User: What is the target, and where does the binder sit on it?

Reply: It is a Methanosarcinaceae protein annotated as "Pathogenicity locus", possibly just one domain. The site spans helices and loops, including two neighboring tryptophans.

User: The target sequence is: MSGSKKEETLKELMQMPGFGKKSAEQLWDLGIRSISELKERDPELMYLELIDLRGRHIDRCVLYGFREAVYYASHKNPEPDLLKWWNWSDKNMEKKKNEKK

The starting design, a 94-residue minibinder, is: SFLREFRDFFRDLEDDEEDEKKRKLREYYESLPDEDKKEVVEIAGRVLSQSGFFDPAMFEEWYRELPEEAIEELLDSLLSHEEEVFEVIDELLQ

Backbone model:
């Protein structure tokens, strides 16, 4: 078994800013096998699925990271500020929503 | 050293209610000199590096831009990862 499929997937997922080994494994456990697959995922559902999978509370900062990851996967030229997890907080999501109107 | 002082403080929080833990941690943090505040934030970042929003190689860059709300989120996350906090502190003390 030449380098596991898991190892190659984790290596790819860790290319996303702020994604280390543990967060890449979280994505693997959620069934994510490539960055491009994130385009089709809902970060809110990913967060709830991870809580269900782990059977315990998970910090909302993980959700902020999932929001960032879906954004990263969906944009060829991501804005540098949107690769900073704190800009995906609930407060900042409301701010972005209001500014677009 | 500050790391040992912080570890002792953090261990003493274990018996407190969640709201009291948050209050005490924030008061402690706010009382620290800037260099010690930075160490607390770095500990939080190392604990959460596996969560997808912290890259240790970029710590100096994002720390400079870190808003107060993000610091509050990081402090709350320390309380959610108590075992990892002790592991990180012990590694840094080596």
């Amino acid at each position: 078994m030449s380098g596991s499929k898991k190892e190659e997937t984790l290596k790819e997922l860790m290319q996303m800013p702020g994604f280390g080994k543990k967060s890449a494994e979280q994505l693997w456990d959620l069934g994510i096998r490539s960055i491009s697959e994130l385009k089709e995922r809902d970060p809110e559902l990913m967060y709830l699925e991870l809580i269900d999978l782990r059977g315990r509370h998970i910090d909302r900062c993980v959700l902020y990271g999932f929001r960032e990851a879906v954004y990263y996967a969906s944009h060829k030229n991501p804005e540098p500020d949107l690769l900073k997890w704190w800009n995906w907080s609930d407060k900042n999501m409301e701010k972005k929503k209001n500014e677009k109107k | 050293s500050f790391l040992r002082e912080f570890r002792d403080f953090f261990r003493d929080l274990e018996d407190d209610e969640e709201d009291e833990k948050k209050r005490k941690l924030r008061e402690y943090y706010e009382s620290l000199p800037d260099e010690d505040k930075k160490e607390v934030v770095e500990i939080a970042g190392r604990v959460l590096s596996q969560s997808g929003f912290f890259d240790p190689a970029m710590f100096e860059e994002w720390y400079r831009e870190l808003p107060e709300e993000a610091i509050e989120e990081l402090l709350d996350s320390l309380l959610s990862h108590e075992e990892e906090v002790f592991e990180v502190i012990d590694e840094l003390l080596q």

How is each candidate judged?

Reply: Against the running best, initially this design. All structures and binding changes are computed by a model, not measured.

User: The first candidate has asparagine in place of binder Gln50, which rests against target Lys22.

Reply: Computed binding is about unchanged, so the start stays. The shorter amide only grazes Lys22, while binder Trp62 picks up target Gly18.

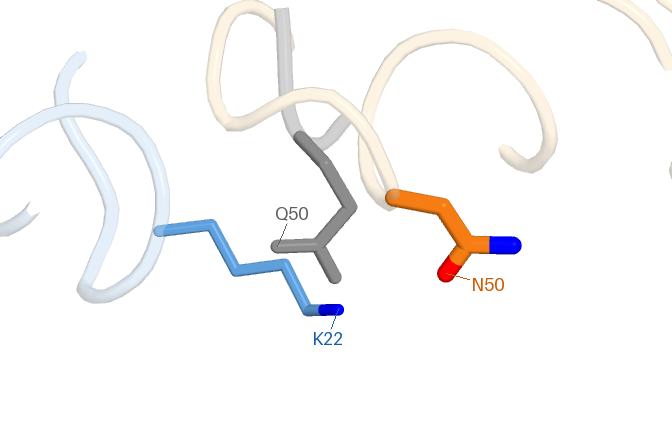
Asparagine replacing Gln50 near Lys22, with the old side chain gray, the new orange and target residues blue. These views use one predicted model apiece and draw its polar contacts as dashes; some don't hold up in repeat predictions, and the text doesn't count them.

User: What about glutamine in place of both Ser51, which skims target Gln26 and Val62, and Trp62, which lies against target Trp86?

Reply: This is predicted to bind better and becomes the running best. Gln51 makes a backbone hydrogen bond with Gln26, Gln62 hydrogen-bonds to target Trp85, and binder Phe53 reaches target Val62. Either new bond may help.

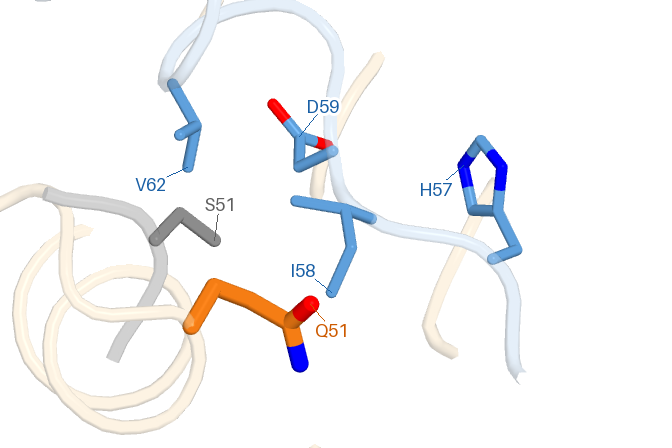
Glutamine replacing Ser51, with target His57, Ile58, Asp59 and Val62.

User: Next is histidine in place of that Gln51, and leucine in place of Ala70, which sits against target Trp85 and Trp86.

Reply: Computed binding falls sharply, and the model cannot place the binder reliably. Leucine may crowd the tryptophans, though histidine could also be responsible.

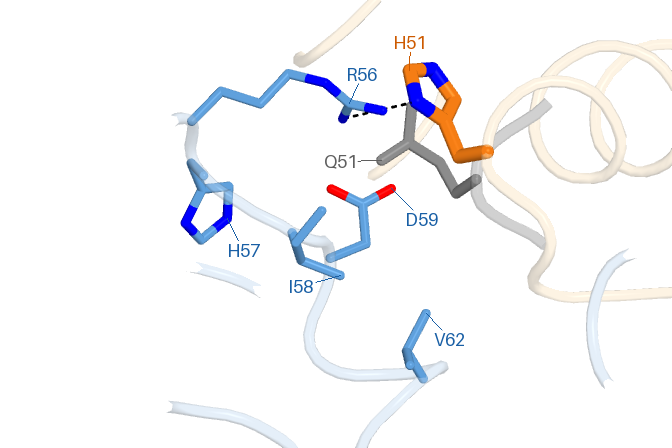
Histidine replacing Gln51, with target Arg56, His57, Asp59 and Val62.

User: And lysine in place of Glu73, which hydrogen-bonds to target Tyr64 and touches both it and Trp85?

Reply: It scores far below the running best, with no dependable pose. Reversing the charge and losing a hydrogen-bond acceptor probably suits this spot poorly.

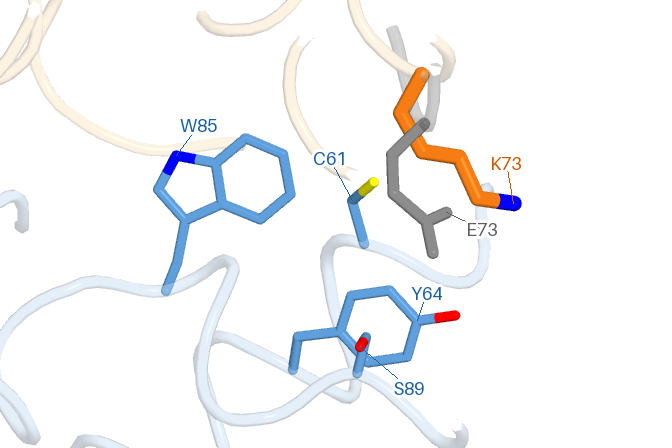
Lysine replacing Glu73, with target Cys61, Tyr64 and Trp85.

User: Take phenylalanine in place of Leu48, tyrosine in place of Phe53 and threonine in place of Glu65. On the target, Leu48 touches Asp59; Phe53 touches Cys61, Val62 and Trp85; Glu65 pairs with Lys84 and touches Trp86.

Reply: The calculation strongly disfavors them, and the pose is uncertain. Extra bulk, a hydroxyl in a nonpolar patch or the missing salt bridge could each contribute.

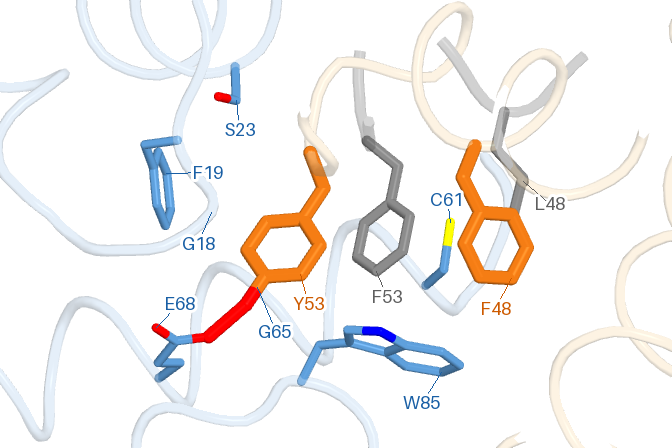
Tyrosine replacing Phe53 and phenylalanine replacing Leu48, with target Phe19, Cys61, Gly65 and Trp85.

User: How about methionine in place of Leu74, which leans on target Trp85?

Reply: Computed binding goes down. Met74 holds no lasting target contact, and binder Leu48 leaves target Asp59. Branched leucine may fit the ring better than a flexible chain.

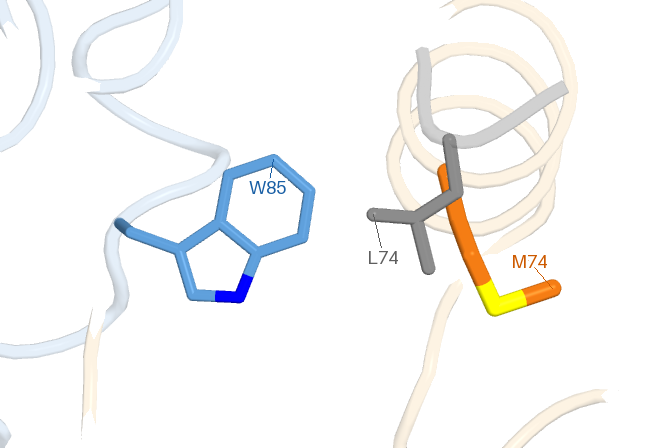
Methionine replacing Leu74, with target Trp85.

User: Now glutamate in place of Ser49, which has a backbone hydrogen bond with target Lys22, and histidine in place of Phe53, from the Cys61, Val62 and Trp85 patch.

Reply: The pair is predicted to bind worse, without a trustworthy pose. Like tyrosine, histidine adds polarity to a nonpolar contact, but neither replacement is tested alone.

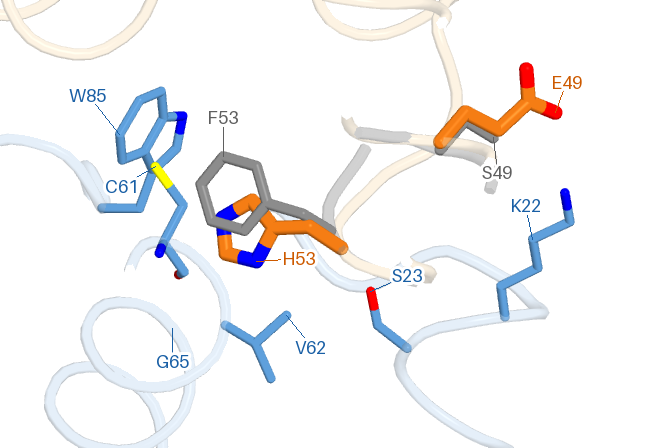
Histidine replacing Phe53 and glutamate replacing Ser49, with target Lys22, Cys61, Val62 and Trp85.

User: Consider phenylalanine in place of Leu66, lysine in place of Glu69 and glutamine in place of Ala70. Leu66 touches target Trp86, Glu69 hydrogen-bonds to target Asn92, and Ala70 meets both tryptophans.

Reply: Computed binding drops steeply, and no reliable arrangement emerges. Enlarging position 70 is again a suspect, alongside the bulkier ring and reversed charge.

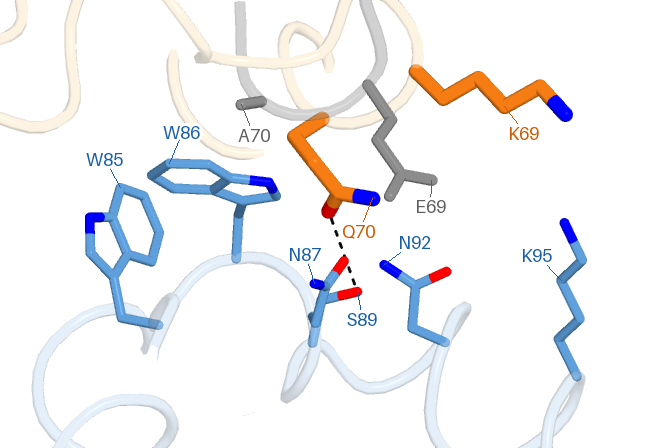
Glutamine replacing Ala70 and lysine replacing Glu69, with target Trp85, Trp86, Asn92 and Lys95.

User: What of asparagine in place of Gln50, alanine in place of Asp55 and arginine in place of Ser80? Gln50 now grazes target Lys22, Asp55 touches target Gly20, and Ser80 has no stable contact.

Reply: This scores far above the running best and replaces it. Arg80 forms a salt bridge with target Asp59, Ala55 bonds backbone to backbone with target Gly18, and Asn50 still grazes Lys22. Binder Gln51 gains Asp59, while some contacts go, including binder Glu73's bond to target Tyr64. Asparagine alone changed little earlier, so the other two probably matter more.

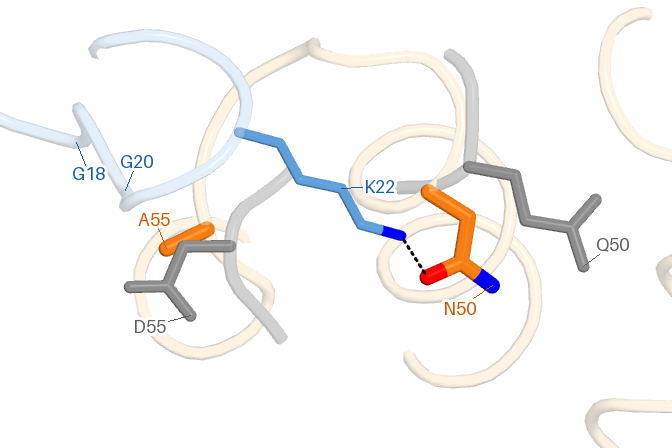
Alanine replacing Asp55 and asparagine replacing Gln50, with target Gly18, Gly20 and Lys22.

User: Then methionine in place of Phe54, which touches target Gly18, Phe19, Glu68 and Trp85, and glycine in place of Ala70, beside the tryptophans?

Reply: These are predicted to bind much worse. Met54 keeps only Gly18 and Trp85, and Gly70 hardly reaches either tryptophan. Binder Glu69 loses target Asn92, though binder Glu72 pairs with target Lys91. Both replacements thin the packing, and glycine may loosen the helix.

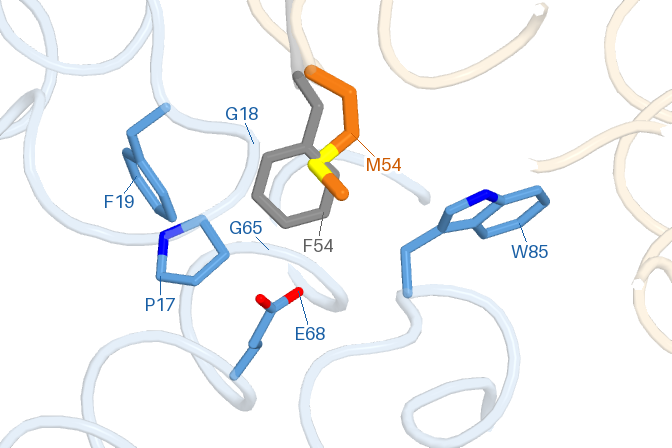
Methionine replacing Phe54, with target Gly18, Phe19, Glu68 and Trp85.

User: And methionine in place of Leu66, against target Trp86?

Reply: Computed binding goes up, giving a new running best. Met66 keeps Trp86. Binder Gly52 gains a backbone hydrogen bond with target Gln26, binder Met58 reaches target Pro17, and binder Gln62 bonds to target Leu83's backbone. The flexible side chain may let the interface settle.

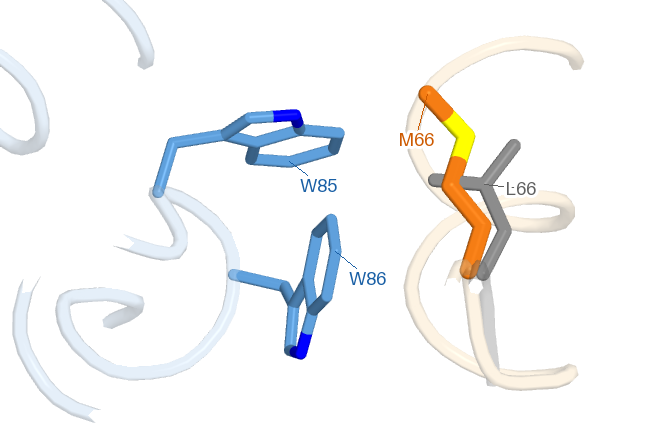
Methionine replacing Leu66, with target Trp85 and Trp86.

User: Try serine in place of Asp12 and aspartate in place of Glu84, both without steady target contacts.

Reply: The candidate scores about level and is not kept. Neither new residue engages the target, which likely explains it.

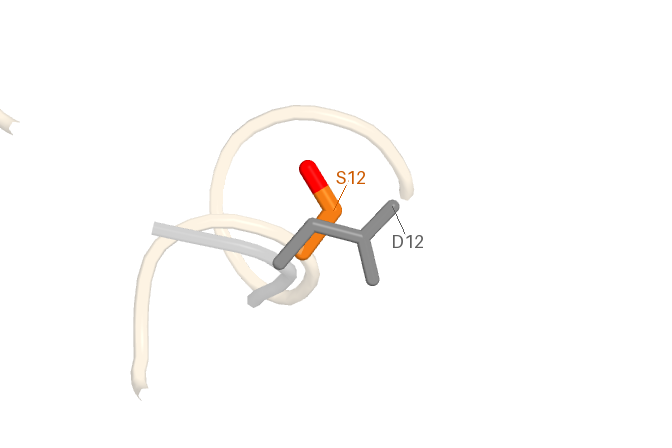
Serine replacing Asp12, with no target residue close enough to show.

User: What about aspartate in place of Ala55, backbone-bonded to target Gly18, and alanine in place of Met58, which covers target Pro17 and Gly18?

Reply: The calculation heavily disfavors this pair. Asp55 keeps the backbone bond, but Ala58 only brushes Gly18. The bonds to target Gln26 and Leu83 shift or vanish: binder Gln51 takes over the first, and the second is lost. Reduced packing or the restored charge could be responsible.

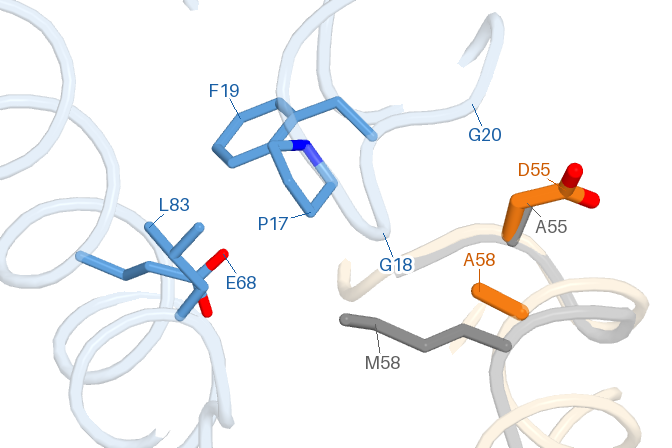
Alanine replacing Met58 and aspartate replacing Ala55, with target Pro17, Gly18, Phe19 and Gly20.

User: Next come arginine in place of Lys38, glycine in place of Ala70 and aspartate in place of Glu84. Only Ala70 steadily touches the target, at the tryptophans.

Reply: Computed binding goes far down. Arg38 and Asp84 stay unengaged, Gly70 scarcely meets the rings, and the bonds to target Gln26 and Leu83 disappear, despite new contacts elsewhere. Losing alanine's methyl is the likeliest cause.

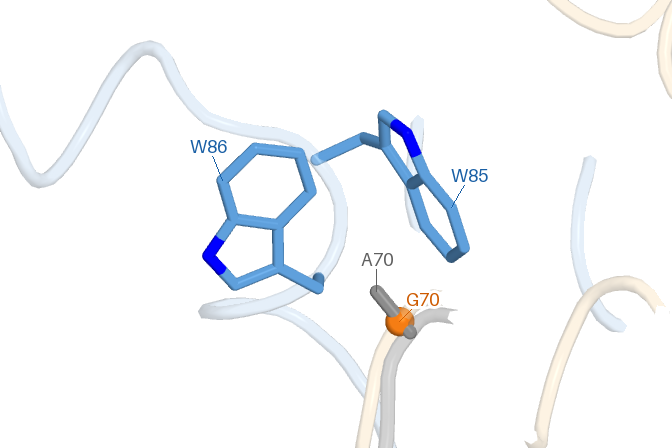
Glycine replacing Ala70, with target Trp85 and Trp86.

User: And alanine in place of Ser77, which has no consistent target contact?

Reply: Predicted binding holds about steady, and the running best stays. Alanine makes no lasting contact either.

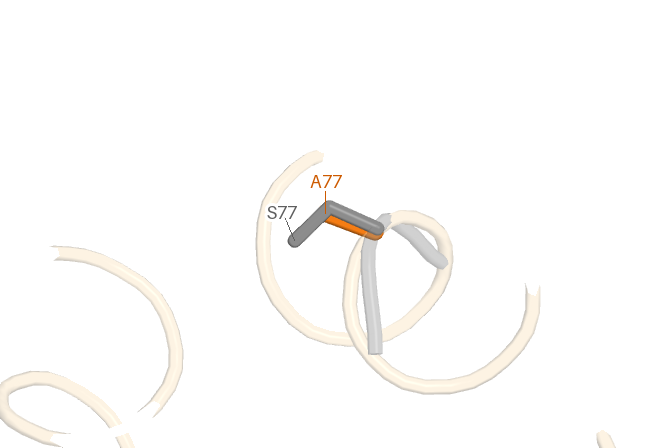
Alanine replacing Ser77, with no target residue near enough to draw.

User: What about just aspartate in place of the unengaged Glu84?

Reply: It scores about the same and is not adopted. Asp84 also stays off the target, strengthening the suspicion that Gly70 caused the earlier drop.

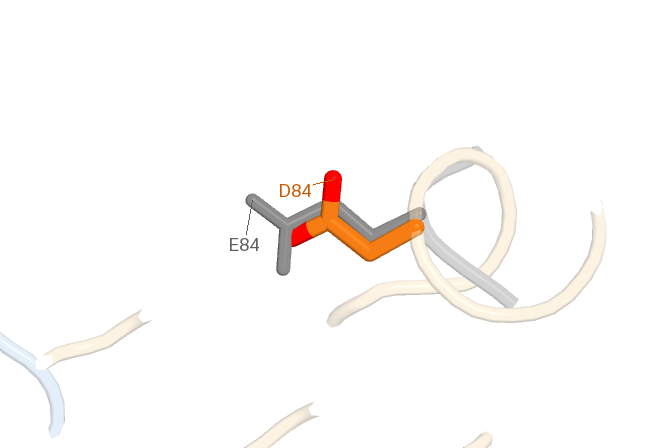
Aspartate replacing Glu84, with no target residue within drawing range.

User: Take aspartate in place of Ala55, glutamate in place of Gln62 and serine in place of Arg80. On the target, Ala55 bonds to Gly18, Arg80 pairs with Asp59, and Gln62 bonds to Leu83 and Trp85 while touching Trp86.

Reply: These score below the running best. Asp55 retains its backbone bond, Glu62 keeps Trp86 but trades both hydrogen bonds for a salt bridge with target Lys84, and Ser80 merely grazes target His57. The new bridge apparently cannot offset the losses.

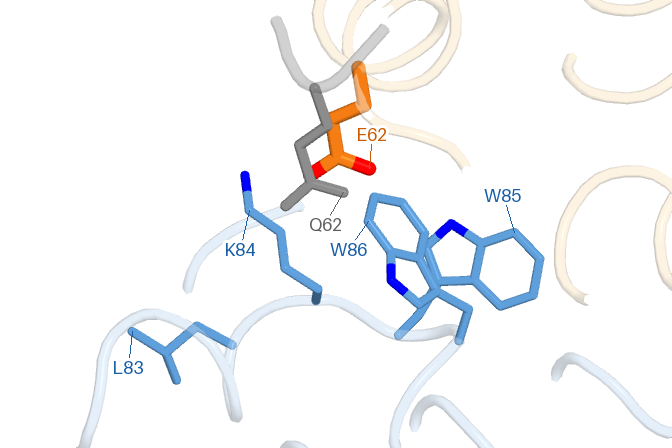
Glutamate replacing Gln62, with target Leu83, Lys84, Trp85 and Trp86.

User: Which design is best overall?

Reply: The one carrying Asn50, Gln51, Ala55, Gln62, Met66 and Arg80, predicted to bind far better than the start, with a confidently modelled interface.

Its sequence is: SFLREFRDFFRDLEDDEEDEKKRKLREYYESLPDEDKKEVVEIAGRVLSNQGFFAPAMFEEQYREMPEEAIEELLDSLLRHEEEVFEVIDELLQ

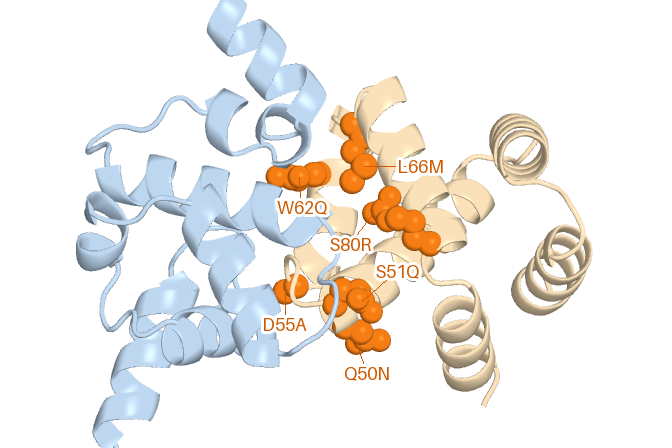
The final complex, with the target pale blue, the binder pale orange and side chains differing from the start as orange spheres.

User: What does this target want from a binder?

Reply: The predictions favor nonpolar packing around target Trp85 and Trp86: binder phenylalanines at 53, 54 and 59, methionine at 66, alanine at 70 and leucine at 74. Binder Phe54 and Met58 also cover the target loop around Gly18, beside a small, uncharged Ala55.

Around that core, the favored design has binder Gln51 and Arg80 at target Asp59, binder Gln62 bonding to target Leu83 and Trp85, and binder Glu65 pairing with target Lys84.

The clearest things to avoid are lysine at binder position 73 and methionine at 74. Candidates with a larger or smaller residue at 70, a more polar ring at 53, or less bulk at 54 or 58 are also disfavored, though those replacements always come with others.